# Designing an antibody against virulence-associated protein D

The target was virulence-associated protein D from Neisseriaceae, or possibly one domain of it: MYGITFELDKSDLQMFYSQGASEAYAEIAQILQPFGFTGVGNTYLCKQGNLANMMAAVEALKKQSWFSSSVRNMETFRVAEWVDLTDFVRA

The starting antibody Fv, with its heavy chain (HC) and light chain (LC) each numbered sequentially: VH: EVQLVESGGGLVQPGGSLRLSCAASGFTFSSYSMHWVRQAPGKGLEWVAGINIKVGATYYADSVKGRFTISADTSKNTAYLQMNSLRAEDTAVYYCARGEKKNAPLFAYWGQGTLVTVSS VL: DIQMTQSPSSLSASVGDRVTITCRASQDINNRLAWYQQKPGKAPKLLISWKNKLQSGVPSRFSGSGSGTDFTLTISSLQPEDFATYYCQQISSKSITFGQGTKVEIK

Modelled complex:
């Protein structure tokens, strides 16, 4: 399981993307969805992906000029264990 | 159809002030960035200022920072350039231009320009 | 600021000639380059974005190429309506800059 995380510079994003931040993050979600990445805000996970799939997703984001012009950092990580605690905390 | 119409150009003395307007029509005004680009007589293009209308963020070339202010009034679909402390080197045709949604500041749409002359 | 240097500053060519105009950036601009055409008394017209993407309605005789800091606009067969001044523009930074222009004159 691979994850990606990134941070966008607000001033750069507002210069290169004429909508608001919520529209930008919605577009990022749309771009990543075909590669099996799901998430919230700046962190996405692919439970059934490999390294090649993760790099293809990263390349798709890189091709968006407004993303590439706005990114401050971008990192990948491997998730050793992922556990859903929703029912536990609701109880 | 997209239309941009500048107005407010004229003759002004050094140290004076002038406000340019860019009336926009044919598109959702708040969905795009608006920019001012100037061209001194016989010279090239110089980007001056830009505004992301949706969030209100503004950007300036170093040559005008502190003297010029870009703004927008969404109720009038109009962008403005307030020019203060004008100098002879500010003499130019001033164009307004609309940036693209995902590649602002790419300028596919321009106004006709308005002439500003700074002279004693 | 990223400085954009065009060459030549002017050129003369005949109808049918292949014309090339170069633009050099003071640093890598990651293909974030546009080309504009401006005819006397008119506003500029966007021809090419992202180094090589032709705008709608622009004739296919116009093309762009390059990478890194060095970019080229090519007109494969010059037409009488191509008499104009051409500008490159970088959009890599928040401080937008244009080249100084290249005037193309018909012989």
């Amino acid at each position: 399981m691979y994850g990606i995380t990134f941070e966008l510079d607000k001033s750069d994003l507002q210069m290169f993307y004429s909508q608001g931040a919520s529209e930008a993050y919605a577009e990022i979600a749309q771009i990543l969805q075909p590669f099996g990445f799901t998430g919230v805000g700046n962190t996405y996970l692919c439970k059934q992906g490999n390294l090649a799939n993760m790099m293809a997703a990263v390349e798709a984001l890189k091709k968006q000029s407004w993303f590439s012009s706005s990114v401050r950092n971008m990192e990948t990580f491997r998730v050793a264990e992922w556990v859903d605690l929703t029912d536990f905390v609701r109880a | 159809e997209v239309q941009l119409v500048e107005s407010g150009g004229g003759l002004v003395q050094p140290g004076g002030s002038l406000r340019l307007s860019c009336a926009a029509s044919g598109f959702t005004f708040s969905s795009y960035s608006m920019h001012w680009v100037r061209q001194a007589p016989g010279k090239g293009l110089e980007w001056v200022a830009g505004i992301n209308i949706k969030v209100g963020a503004t950007y300036y070339a170093d040559s005008v920072k502190g003297r010029f202010t870009i703004s927008a009034d969404t109720s009038k679909n109009t962008a403005y350039l307030q020019m203060n402390s004008l100098r002879a080197e500010d003499t130019a045709v001033y164009y307004c231009a609309r940036g693209e949604k995902k590649n602002a500041p790419l300028f596919a749409y321009w106004g006709q320009g308005t002439l500003v002359t700074v002279s004693s | 600021d990223i400085q954009m240097t065009q060459s030549p500053s002017s050129l003369s060519a005949s109808v049918g000639d292949r014309v090339t105009i170069t633009c050099r950036a003071s640093q890598d601009i990651n293909n974030r380059l546009a080309w504009y055409q401006q005819k006397p008394g008119k506003a500029p017209k966007l021809l090419i974005s992202w180094k090589n993407k032709l705008q709608s309605g622009v004739p296919s005789r116009f093309s762009g190429s390059g990478s890194g800091t060095d970019f080229t606009l090519t007109i494969s067969s010059l037409q009488p309506e191509d008499f104009a001044t051409y500008y490159c523009q970088q959009i890599s930074s928040k401080s937008i800059t244009f080249g100084q222009g290249t005037k193309v004159e018909i012989k």

All the structures and effects here were computed, and none came from an experiment.

## The CDR3 loops beside target F16

We begin with trial 1, where LC I91V and LC S92P together were expected to hurt, relative to the starting design, our first reference. Both positions lay in CDR-L3 and had only grazed target F16. The valine now packed against that ring, while the proline stayed at its margin. Nearby, however, LC K94 stopped packing against target S11 and M15. Proline restricts the backbone, so the loop may have shifted, although we cannot separate the two substitutions. Neither was kept.

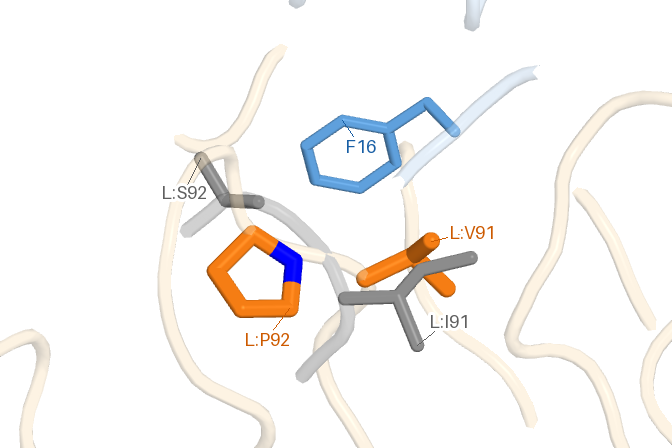
LC I91V and LC S92P beside target F16, with old side chains in gray, new ones in orange and target residues in blue. Here and below, any dashes link polar atoms that lie close in one sampled model; the discussion ignores those that don't recur across predictions.

Trial 2 made HC A104Y in CDR-H3, which was predicted to be harmful. The alanine had made only faint contact with target M15 and F16, and the tyrosine packed against both. That sounds attractive, but look farther out: HC S31 lost its backbone hydrogen bond to target Q19, and LC K94 lost its salt bridge to target D12. Making room for the large ring may have displaced the surrounding loops. The reference did not change.

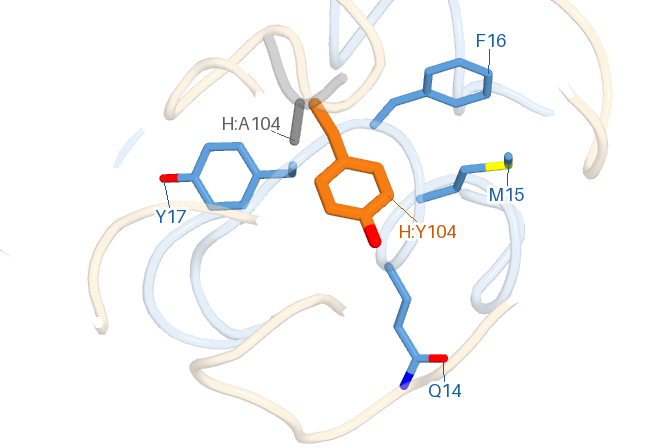
HC A104Y with target Q14, M15, F16 and Y17.

## The heavy chain along target Q14 to E27

In trial 3, HC S33H came with HC K54W, and the pair was expected to help. In CDR-H1, the serine had hardly reached target S18. The histidine packed against target M15 and S18 and hydrogen-bonded to the backbone of target Q14 and Y17. In CDR-H2, the tryptophan gave up the lysine's salt bridge to target E23, but hydrogen-bonded to that residue and packed against both it and target Q19.

Elsewhere, HC N52 gained a bond to the target Q19 backbone and LC R32 to the target S68 backbone, while HC S31 lost its bonds to target S18 and Q19, and HC Y59 its bond to target S11. Both new rings can cover surface and donate a hydrogen bond, which plausibly suited this partly polar patch. The pair entered the reference.

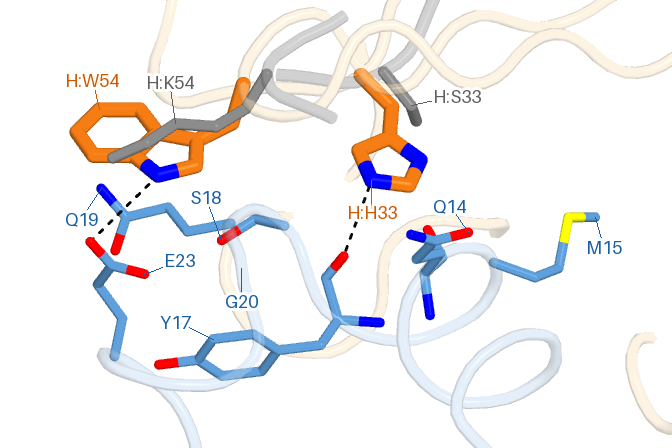
HC S33H and HC K54W with target Q14, M15, Y17, S18, Q19 and E23.

For trial 4, the substitutions were HC A57G, HC K102W and LC W50G, and the prediction was that they would hurt. HC position 57 remained at the fringe of target Q14. In CDR-H3, the tryptophan packed against target S65 but could not replace the lysine's salt bridge to target E27. In CDR-L2, the glycine kept none of the old ring's packing on target S65.

New contacts with target D12, M15 and F16 appeared elsewhere, while hydrogen bonds from HC N103 to target S65 and LC R32 to target S68 disappeared. The missing charge pair is a reasonable suspect, but only one of several. All three substitutions were dropped.

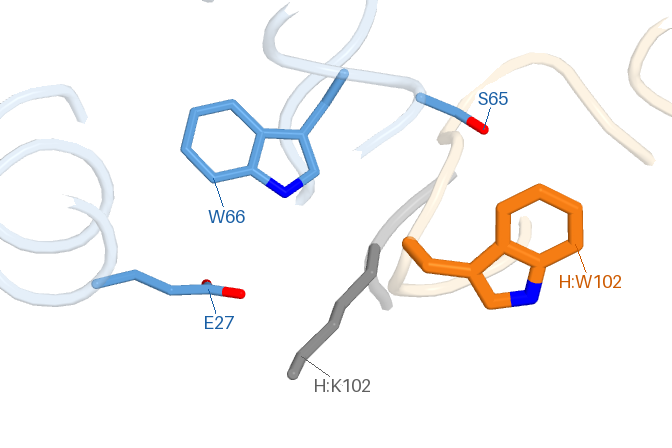
HC K102W with target E27, S65 and W66.

## CDR-H3 between target F16 and S65

Trial 5 brought HC N103R, which on its own was predicted to be very harmful. The asparagine had hydrogen-bonded to target S65. With arginine, the complex could not be modelled reliably, so we have no new contacts to inspect. Perhaps the long, charged side chain did not fit where a compact amide had sat. The asparagine stayed.

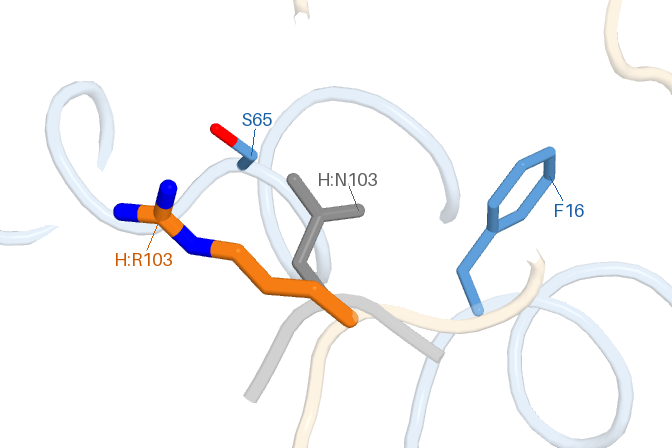
HC N103R with target F16 and S65.

Trial 6 returned to a position we have met, with HC A104P, and this was expected to help. In the current reference, the alanine packed against target F16 and shared a backbone-to-backbone hydrogen bond with it. Proline, which has no backbone NH, lacked that bond and packed against target F16 and Y17. LC R32 traded its bond to the target S68 backbone for one to the side chain, while HC H33 lost its bond to target Q14 and HC N103 its bond to target S65.

Notice that the prediction improved even as hydrogen bonds were lost. A compact ring may have added packing and steadied the loop without the bulk of tyrosine. The proline was carried forward.

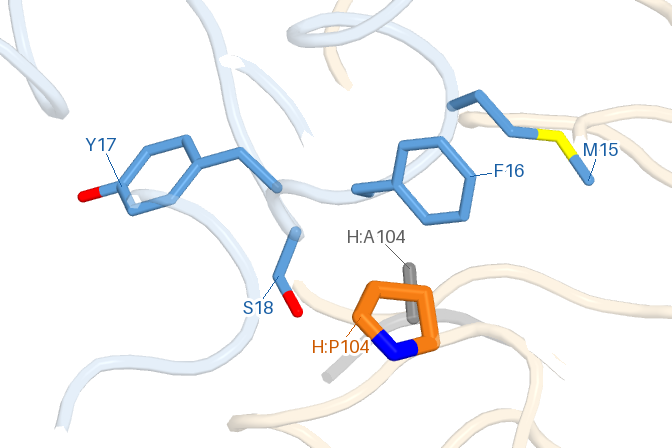
HC A104P with target M15, F16, Y17 and S18.

## Polar contacts across both chains

HC N52F, LC R32N and LC K94R made up trial 7, and together they were expected to hurt badly. Consider what the old residues had done. HC N52, in CDR-H2, hydrogen-bonded to the backbone of target Q14, Y17 and Q19. LC R32, in CDR-L1, bonded to target S68 and S69, and LC K94 bonded to target S11 and paired with the charge of target D12.

The variant gave no trustworthy binding arrangement. Phenylalanine cannot reproduce an amide's hydrogen bonds, but with several anchors altered at once, the blame remained unassigned. We kept the reference.

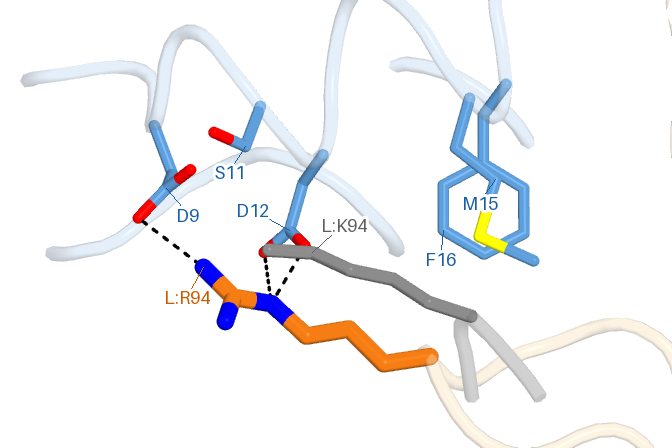
LC K94R with target D9, S11, D12, M15 and F16.

Trial 8 combined LC R32K with LC W50Q, a pairing predicted to be helpful. Where the arginine had hydrogen-bonded to target S68 and S69, the lysine bonded to target S65 and S68 and packed against S69. The glutamine only brushed target S65, on which the tryptophan had packed, and HC K102 lost a backbone bond to that same serine.

These helical serines offer small polar groups, which may suit a flexible donor better than a large aromatic face. We cannot say which substitution mattered more, but the tryptophan was evidently dispensable in this combination. Both joined the reference.

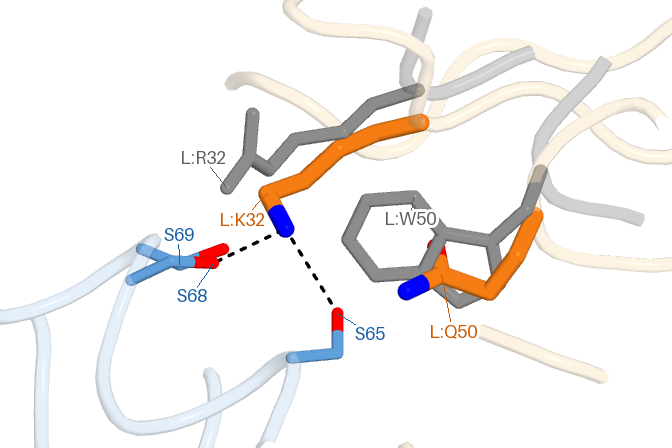
LC R32K and LC W50Q with target S65, S68 and S69.

In trial 9, HC N52T was made alone and was expected to hurt a great deal. The asparagine had bonded to the backbone of target Q14, Y17 and Q19, whereas threonine held only Q14. Both side chains are small and polar, but the amide reaches farther and can donate and accept through separate atoms. That geometry seems to have matched the target backbone where its helix gives way to a loop. HC N52 was retained.

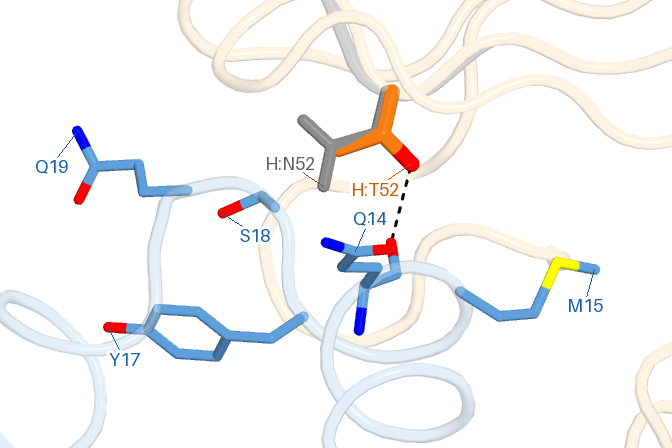
HC N52T with target Q14, M15, Y17, S18 and Q19.

## CDR-H2 and CDR-L3 around target M15

Trial 10 introduced HC Y59F, LC S93N and LC K94H, a set that was expected to help. In CDR-H2, the phenylalanine kept the packing against target Q14 and M15, without the tyrosine's hydrogen bond to the M15 backbone. LC position 93 stayed marginal to target M15 and F16, and HC V55 slipped off target Q14.

At LC position 94, the lysine had bonded to target S11, packed against target D12 and M15, and formed a salt bridge with D12. The histidine instead packed against target S11, M15 and F16 and hydrogen-bonded to D12. A polar ring may suit a spot where an acid borders hydrophobic side chains, though no substitution was tested alone. All three went into the reference.

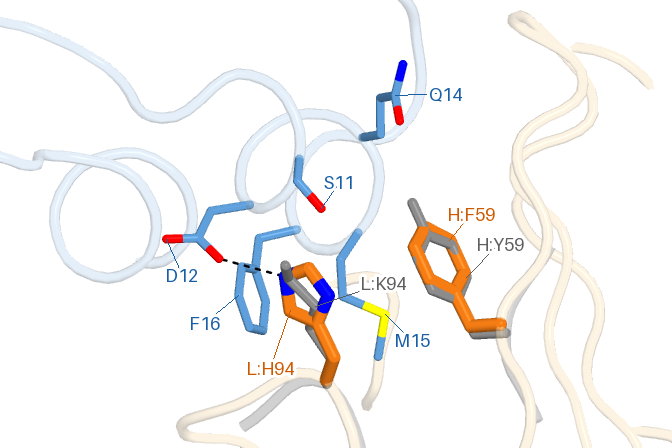
LC K94H and HC Y59F with target S11, D12, Q14, M15 and F16.

Next came HC F59K with LC N93W in trial 11, predicted to be strongly harmful. The lysine hydrogen-bonded to target S11 but abandoned the phenylalanine's packing against target Q14 and M15. The tryptophan, for all its size, only skimmed target D12 and F16. LC H94 also lost its packing on target S11 and its bond to D12, and LC K32 lost its bond to target S65. Uncovering the methionine could have been costly, as could crowding CDR-L3. The pair was discarded.

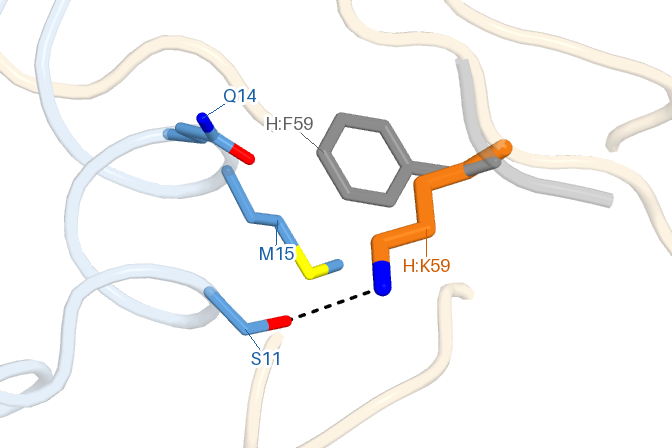
HC F59K with target S11, Q14 and M15.

Trial 12 paired HC F59L with LC I96P and was expected to hurt. Leucine still packed against target M15 but no longer against Q14. In CDR-L3, the proline packed against target M15 as the isoleucine had, and HC P105 gained contact with it too. So the methionine stayed covered, and the prediction still worsened. A flat ring at HC position 59 may span the helix better, or the proline may have strained its loop. The reference stood.

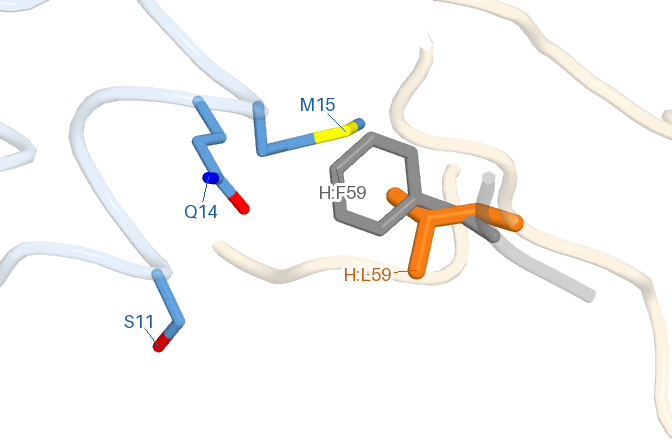
HC F59L with target S11, Q14 and M15.

## The heavy chain at the target Y17 to G20 loop

With HC N52S and LC N93L, trial 13 was predicted to be very harmful. The serine made none of the asparagine's bonds to the backbone of target Q14, Y17 and Q19, and only grazed target Q14 and S18. The leucine remained peripheral to target M15 and F16. HC W54 lost its bond to target E23, HC K101 its packing on target S18, and LC K32 its bond to target S65. Given what threonine did alone, the missing amide was the likelier cause. Neither substitution was carried forward.

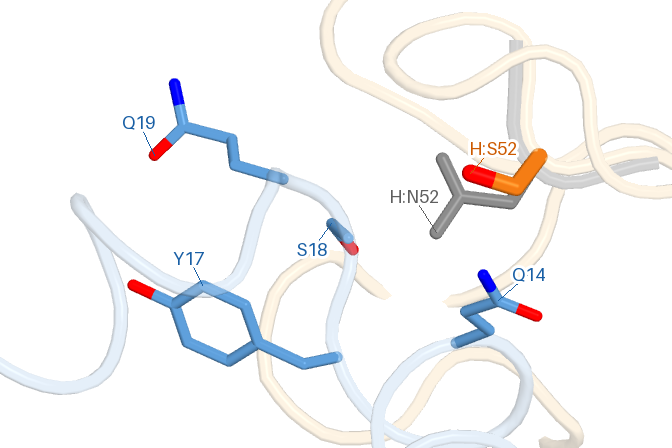
HC N52S with target Q14, Y17, S18 and Q19.

Trial 14 restored two starting residues through HC W54K and HC F59Y, and this was expected to hurt. The lysine recovered the salt bridge to target E23 and packed against target Q19, but lacked the tryptophan's packing on E23. The tyrosine regained its bond to the target M15 backbone and kept its packing on M15, while losing that on target Q14. One reading is that these exposed polar interactions, which compete with water, were worth less than the packing they replaced. The reference was left as it was.

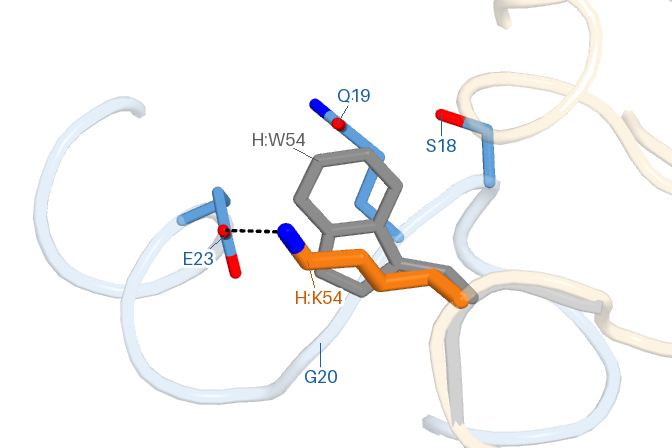
HC W54K with target S18, Q19, G20 and E23.

In trial 15, HC P104S was predicted to be harmful. The proline had packed against target F16, Y17 and S18. Serine kept the packing only on F16, restored the backbone-to-backbone bond with it, and bonded to the target S18 backbone. HC H33 and HC V55 also regained contact with target Q14, and HC W47 with target M15. The added contacts do not explain the result, but proline's rigidity and snug fit could account for its advantage over both alanine and serine. The proline remained.

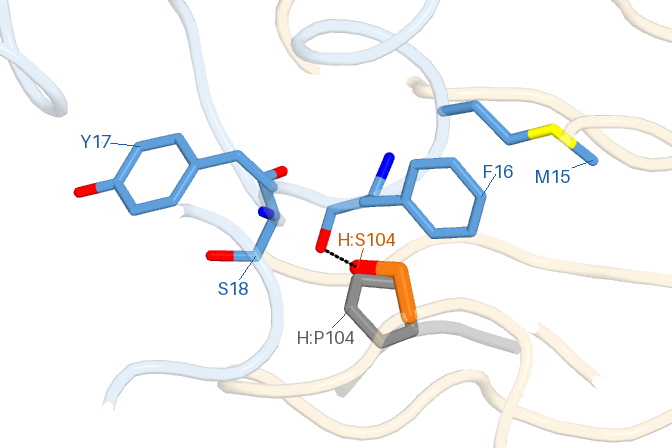
HC P104S with target M15, F16, Y17 and S18.

## The whole interface

The best design was the reference established in trial 10. It carried HC S33H, K54W, Y59F and A104P, together with LC R32K, W50Q, S93N and K94H. It was predicted to be far better than the start, and its interface was modelled with confidence.

Its sequence was: VH: EVQLVESGGGLVQPGGSLRLSCAASGFTFSSYHMHWVRQAPGKGLEWVAGINIWVGATFYADSVKGRFTISADTSKNTAYLQMNSLRAEDTAVYYCARGEKKNPPLFAYWGQGTLVTVSS VL: DIQMTQSPSSLSASVGDRVTITCRASQDINNKLAWYQQKPGKAPKLLISQKNKLQSGVPSRFSGSGSGTDFTLTISSLQPEDFATYYCQQISNHSITFGQGTKVEIK

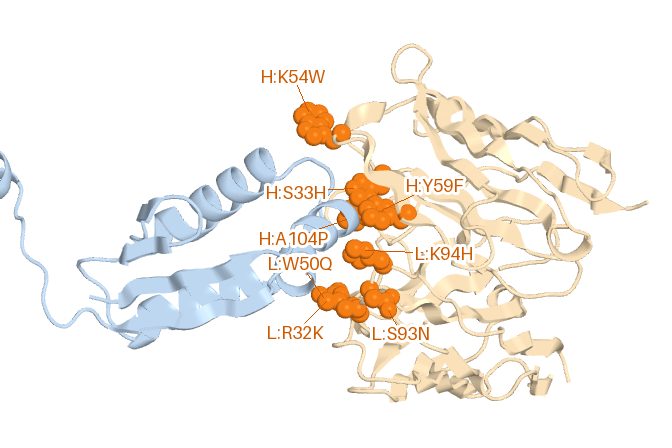
The whole final complex, with the target in pale blue, the binder in pale orange and side chains that differ from the start as orange spheres.

So what did this target want from a binder? The clearest preferences came from single substitutions. The predictions favored asparagine at HC 52, bonding to the backbone of target Q14, Y17 and Q19, and compact, rigid proline at HC 104, against target F16, Y17 and S18. They also favored asparagine over arginine at HC 103, beside target S65.

The remaining preferences came from combinations and were less certain. Around target M15 and F16, the predictions favored close packing from phenylalanine at HC 59, isoleucine at LC 96, and histidines at HC 33 and LC 94, which also supplied hydrogen bonds. Farther out, they favored tryptophan at HC 54 over target Q19 and E23, lysine at HC 102 opposite target E27, and lysine at LC 32 with glutamine at LC 50 by the target serines.

The predictions argued for avoiding short hydroxyl side chains at HC 52, bulk at HC 103 and 104, and probably a charge at HC 59. Extra hydrogen bonds or salt bridges were not enough to improve a design when close packing was given up for them.